# Substitutions in a nanobody against an Alicyclobacillus DUF5348 protein

The target is a DUF5348 domain-containing protein from Alicyclobacillus, and the binder is a nanobody (VHH).

Target sequence: MTRRAAKRGTLRYDRQWDRFSVQCGDDSVSLHCGEEIGLRIGRQFVWGRLEVDMAGSWCIIFPGSTDGKSTVLTLRTAGTYDAKIYL

Starting nanobody: EVQLVESGGGLVQPGGSLRLSCAASGRTFDISEVGWFRQAPGQEREFVALIFLDSGYTDYSDSAKGRFTISRDNAKNTVYLQMNSLKPEDTGVYFCAAKGYSDGGKEYWGQGTQVTVSS

The target site comprises strand residues Asp14, Arg19, Ser21, Gln23, Asp27, Ser28 and Ser30, and loop residues Gln16, Trp17, Asp26, Leu31, His32 and Cys33. Numbering is sequential along each chain and follows no antibody scheme.

All structures and outcomes here are computed predictions, plausible but untested by experiment. Each design is built on and compared with the parent, the best design up to that point.

## Ser55Asp

For Ser55Asp, the prediction is that binding is flat. In CDR2, serine only grazes target His32, whereas aspartate hydrogen-bonds to it. Binder Leu50 meanwhile loses its packing against target Trp17, which may offset the gain. The substitution is not kept.

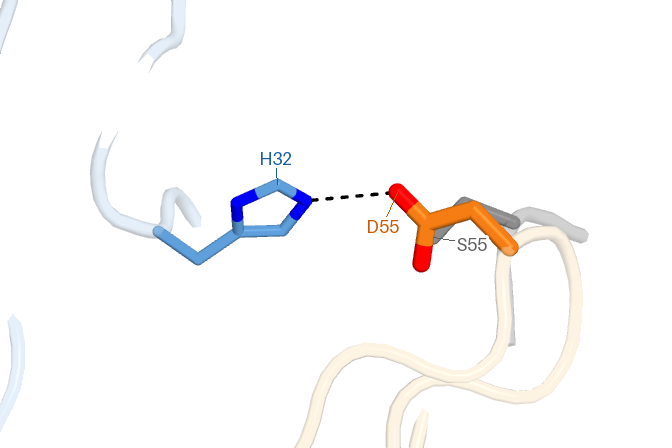
Ser55Asp beside target His32, with the old side chain in gray, the new one in orange and target residues in blue. Only one of the repeated predictions is pictured each time, with dashes for its possible hydrogen bonds; only those that persist from model to model count as bonds in the text.

## Lys99Ile

Swapped into the parent, Lys99Ile severely impairs predicted binding. This CDR3 lysine forms a salt bridge with target Asp14 and lies against target Trp17. Isoleucine is shorter and uncharged, and the variant cannot be placed reliably on the target. Lysine stays.

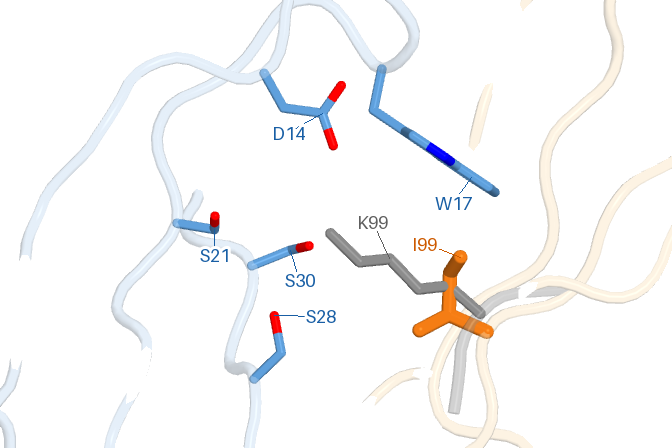
Lys99Ile laid onto the parent's pose, with target Asp14, Trp17, Ser21, Ser28 and Ser30.

## Glu107Thr

For the Glu107Thr variant, predicted affinity rises. The CDR3 glutamate hydrogen-bonds to target Gln16 and Trp17 but sits near the like charge of target Asp14. Neutral threonine keeps the hydrogen bond and packing with Trp17, and binder Lys99 gains a hydrogen bond to target Ser30. Relief of repulsion is the likely benefit. This design becomes the parent.

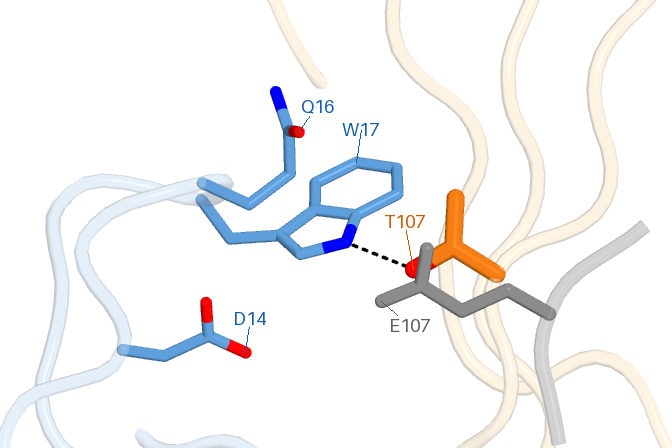
Glu107Thr with target Asp14, Gln16 and Trp17.

## Lys99Ile, repeated

With Lys99Ile in the new parent, the target is predicted to be engaged far worse. Here the lysine hydrogen-bonds to target Ser28 and Ser30 besides contacting Asp14 and Trp17. Isoleucine can supply none of the polar interactions, and again no dependable pose emerges. Lysine is retained.

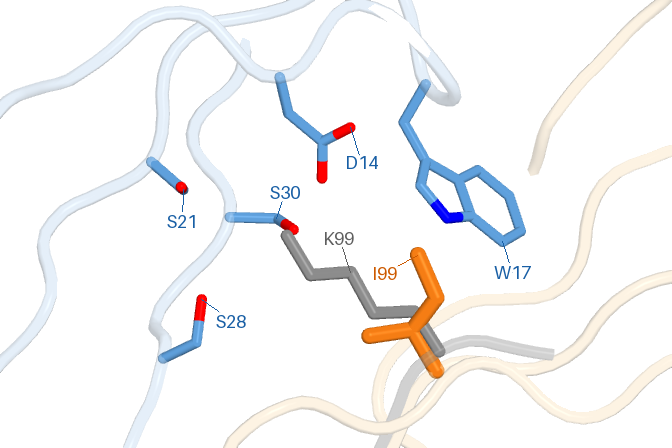
Lys99Ile superimposed on the parent's pose, near target Asp14, Trp17, Ser21, Ser28 and Ser30.

## Ile31Val

With Ile31Val, modelled binding stays put. Neither side chain at this CDR1 position touches the target consistently, so losing one carbon probably matters little. The parent is unchanged.

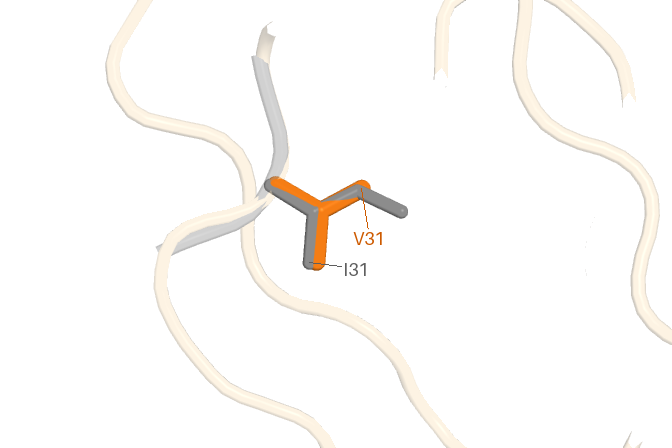
Ile31Val, with no target residue near enough to draw.

## Asp59Leu

Relative to the parent, Asp59Leu sharply lowers expected affinity. The CDR2 aspartate forms a salt bridge with target Arg19, which leucine merely brushes. The two side chains are similar in size, suggesting that the lost charge pairing is responsible. Aspartate stays.

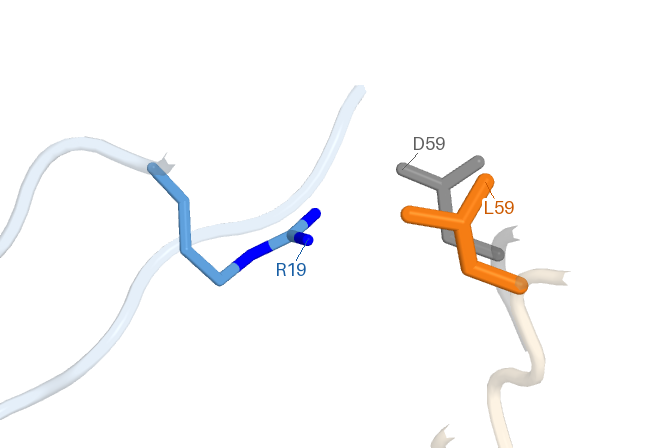
Asp59Leu facing target Arg19.

## Asp103Gly

The call for Asp103Gly is that predicted binding is flat. This CDR3 position meets target Asp26 through a backbone-to-backbone hydrogen bond, which glycine preserves. The side chain appears dispensable, but the substitution is not adopted.

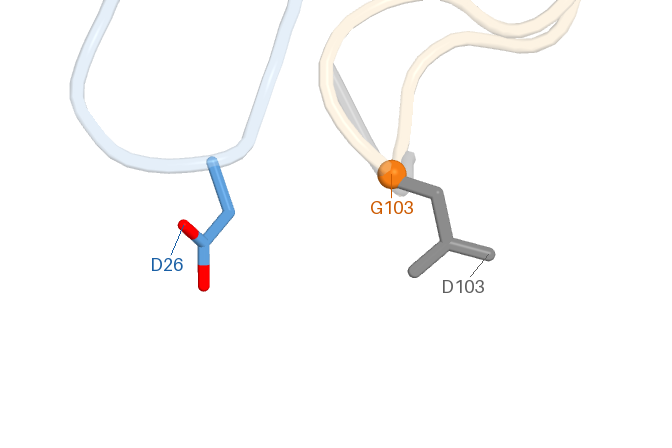
Asp103Gly next to target Asp26.

## Ser102Tyr + Asp103Trp

Introduced together, Ser102Tyr + Asp103Trp greatly impair modelled binding. In CDR3, Tyr102 packs against target Asp27, which serine only skimmed, but Trp103 loses the backbone bond to target Asp26. Binder Tyr101 also loses its backbone bond to target Ser28, and binder Phe52 its packing on target Arg19. The bulky pair may displace the loop, though neither substitution is isolated. Both are dropped.

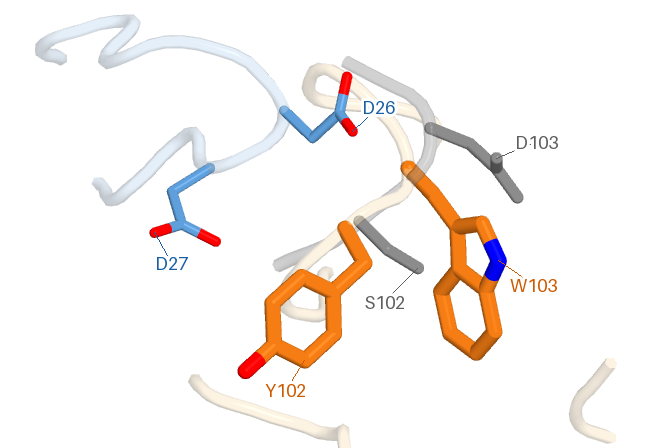
Ser102Tyr + Asp103Trp with target Asp26 and Asp27.

## Leu50Tyr

For the Leu50Tyr variant, computed affinity falls steeply. Both side chains pack against target Trp17 and Arg19 from CDR2, and binder Thr107 even gains a hydrogen bond to target Gln16. The contacts do not explain the loss. Leucine stays.

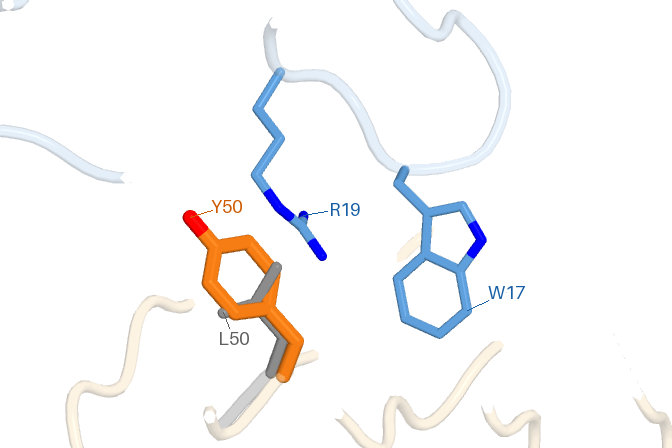
Leu50Tyr against target Trp17 and Arg19.

## Ser55Ala

With Ser55Ala in place, the target is predicted to be engaged worse than by the parent. Alanine, like serine, makes only slight contact with target His32, while binder Thr107 gains contact with target Gln16. A polar group may suit this position better, but no lost contact shows why. The design is set aside.

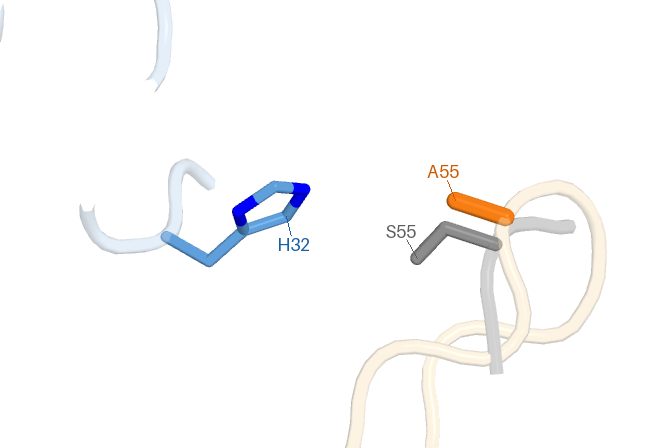
Ser55Ala beside target His32.

## Val34Ile + Ser55Asp

With Val34Ile + Ser55Asp, predicted binding goes up. In CDR1, Ile34 grazes target Trp17 just as valine does, and Asp55 again adds a hydrogen bond to target His32. Ser55Asp alone is neutral in the starting design and Val34Ile is never tested alone, so the gain cannot be assigned to either. Both are carried forward.

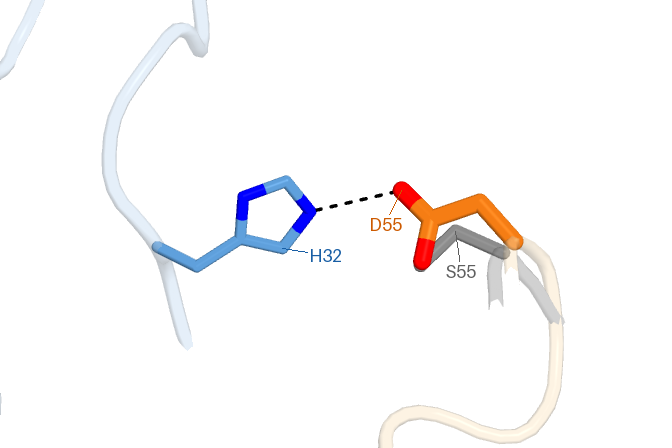
The Ser55Asp substitution of this pair, with target His32.

## Lys99Arg

Relative to the parent, Lys99Arg greatly lowers predicted affinity. Arginine keeps the contacts with target Asp14, Trp17 and Ser30, but not the hydrogen bond to target Ser28. Positive charge alone is apparently insufficient, perhaps because the broad guanidinium group fits less well than lysine's compact amine. Lysine remains.

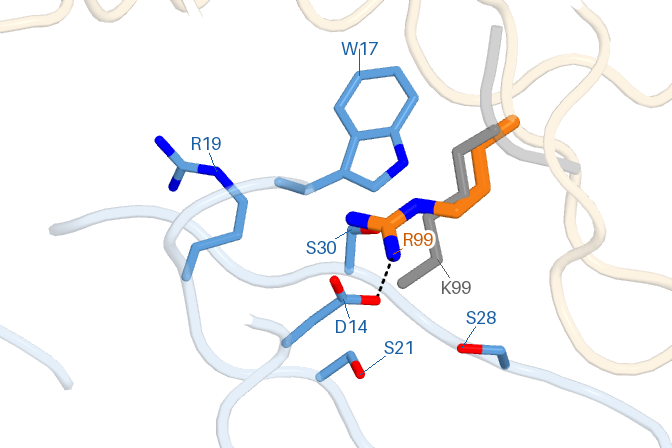
Lys99Arg among target Asp14, Trp17, Arg19, Ser21, Ser28 and Ser30.

## Asp103Arg

For Asp103Arg, the computed result is that binding is flat. The backbone bond to target Asp26 persists, and the reversed charge forms no salt bridge. As with glycine, the side chain seems to contribute little. The parent stands.

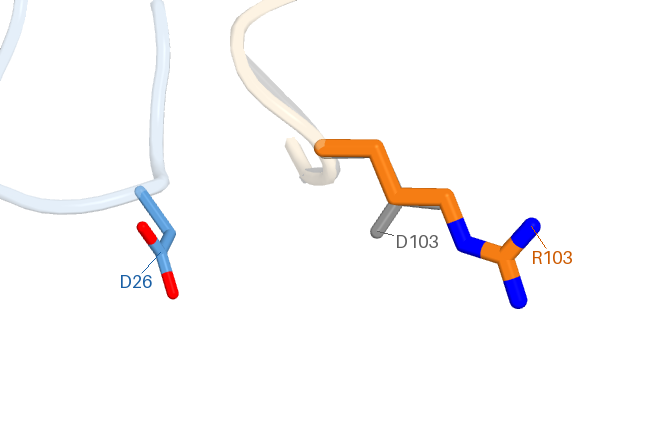
Asp103Arg next to target Asp26.

## Tyr101Phe + Thr107Glu

Swapped into the parent, Tyr101Phe + Thr107Glu impair predicted binding. In CDR3, Phe101 keeps the backbone bond to target Ser28 and adds packing on target Asp27 and Val29. Glu107 returns a negative charge near target Asp14 and loses threonine's contacts with Gln16, while binder Lys99 loses its bond to Ser28. Renewed repulsion fits the Glu107Thr result, although this pair does not separate the effects. Neither is kept.

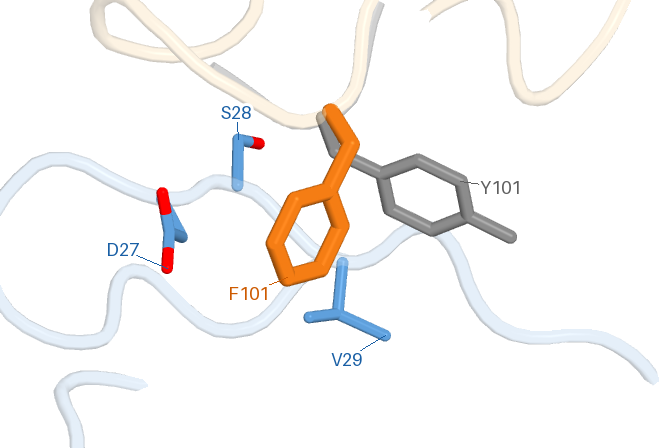
The Tyr101Phe substitution of this pair, with target Asp27, Ser28 and Val29.

## Leu50Tyr, repeated

For Leu50Tyr in the current parent, expected affinity stays level. Tyrosine still packs on target Trp17 and Arg19, but its surroundings rearrange. Arg19 trades its salt bridge with binder Asp59 for one with binder Glu33 and loses contact with binder Phe52. Binder Lys99 loses its bridge to target Asp14 and lies near the like charge of Arg19. These shifts do not explain why tyrosine is now tolerated. Leucine is kept.

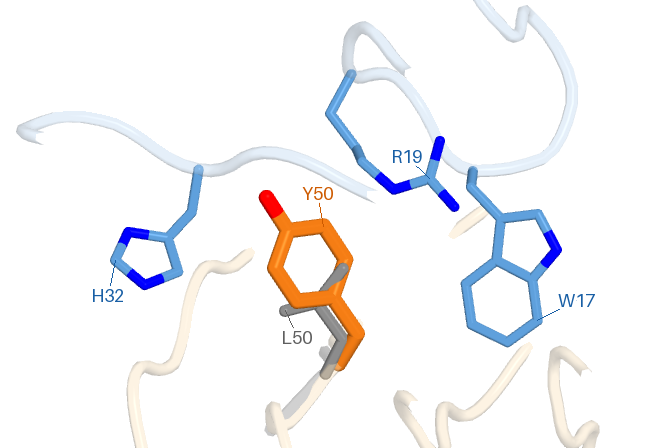
Leu50Tyr with target Trp17, Arg19 and His32.

## Tyr101Ile

With Tyr101Ile in place, the target is predicted to be engaged better than by the parent. Isoleucine retains the backbone bond to target Ser28 and adds packing against target Asp27. The branched side chain may suit pairing with this strand, evidently outweighing the loss of hydrogen bonds from binder Lys99 to Ser28 and binder Asp103 to target Asp26. This design becomes the parent.

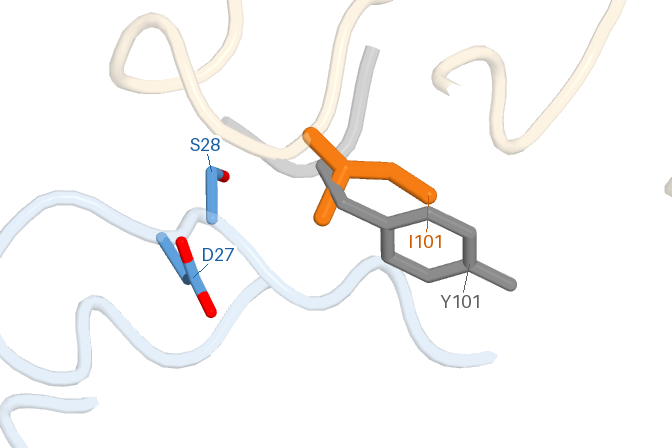
Tyr101Ile with target Asp27 and Ser28.

## Gly100Arg

With Gly100Arg, modelled binding stays put. This CDR3 position only skims target Ser28 with either residue, so the long side chain probably finds no partner. Binder Lys99 regains its bond to Ser28 without evident benefit. Glycine stays.

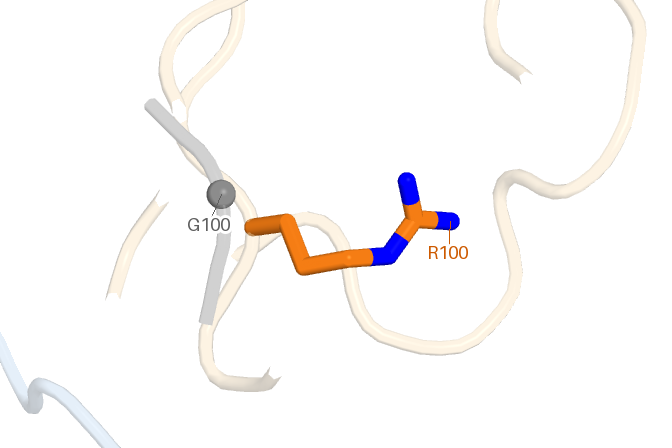
Gly100Arg, with no target residue within drawing range.

## Asp55Lys + Ile101Pro

Relative to the parent, Asp55Lys + Ile101Pro sharply lower computed affinity. Lys55 loses the hydrogen bond to target His32, while Pro101 maintains the contacts with target Asp27 and Ser28. Binder Lys99 loses its salt bridge to target Asp14, and binder Phe52 its packing on target Leu31. Either the charge reversal or proline's rigidity could be responsible. Both are discarded.

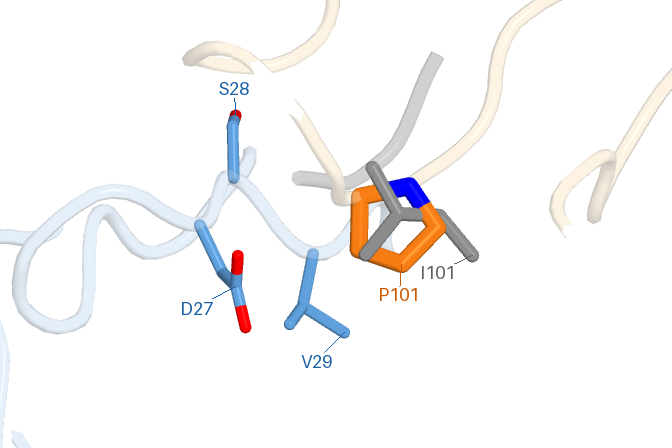
The Ile101Pro substitution of this pair, with target Asp27, Ser28 and Val29.

## Gly100Ser

The prediction for Gly100Ser is that binding is flat. Serine, like glycine, has only glancing contact with target Ser28. Binder Asp103 recovers its backbone bond to target Asp26, to no apparent advantage. The parent is retained.

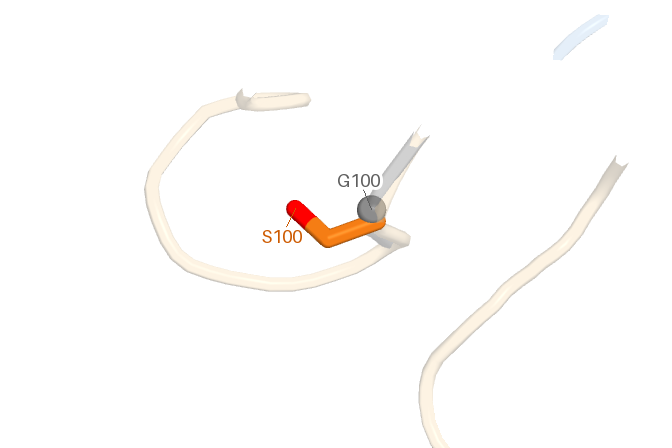
Gly100Ser, with no target residue close enough to show.

## Overall best design

The best design carries Val34Ile + Ser55Asp + Tyr101Ile + Glu107Thr. It is predicted to bind far better than the starting nanobody, and its interface is modelled with confidence.

Final sequence: EVQLVESGGGLVQPGGSLRLSCAASGRTFDISEIGWFRQAPGQEREFVALIFLDDGYTDYSDSAKGRFTISRDNAKNTVYLQMNSLKPEDTGVYFCAAKGISDGGKTYWGQGTQVTVSS

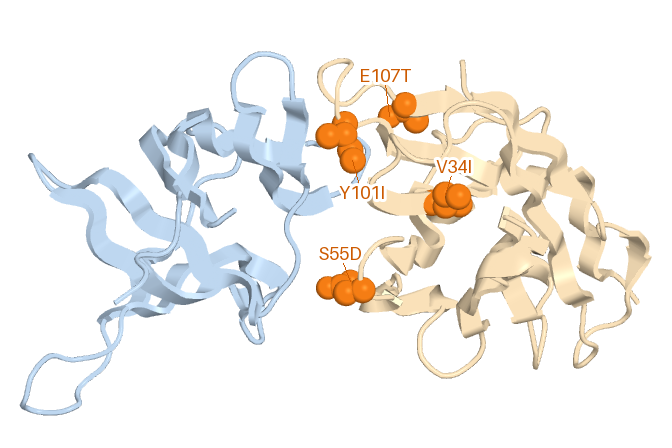
The final complex, with the target in pale blue, the binder in pale orange and side chains that differ from the start as orange spheres.

## What the target wants from a binder

The predictions favor two charge pairs: binder Lys99 with target Asp14, and binder Asp59 with target Arg19. Binder Glu33, Phe37, Leu50, Ala97, Lys99 and Thr107 surround target Trp17, while binder Phe52 and Tyr57 pack against target His32. Several of these positions are never varied, so their best side chains remain unknown.

Binder position 107, near target Asp14, favors neutral threonine over glutamate. Position 101 favors isoleucine over tyrosine, packing on target Asp27 while its backbone pairs with Ser28. Position 55 appears to suit a small polar residue facing target His32, with aspartate accompanied by Ile34 in the best design. Leucine is the safer choice at position 50, and positions 31, 100 and 103 tolerate the single substitutions tested.

The predictions disfavor replacing Lys99, even with arginine, and placing leucine at 59 or alanine at 55. They also argue against paired large aromatics at 102 and 103, and against combining Lys55 with Pro101.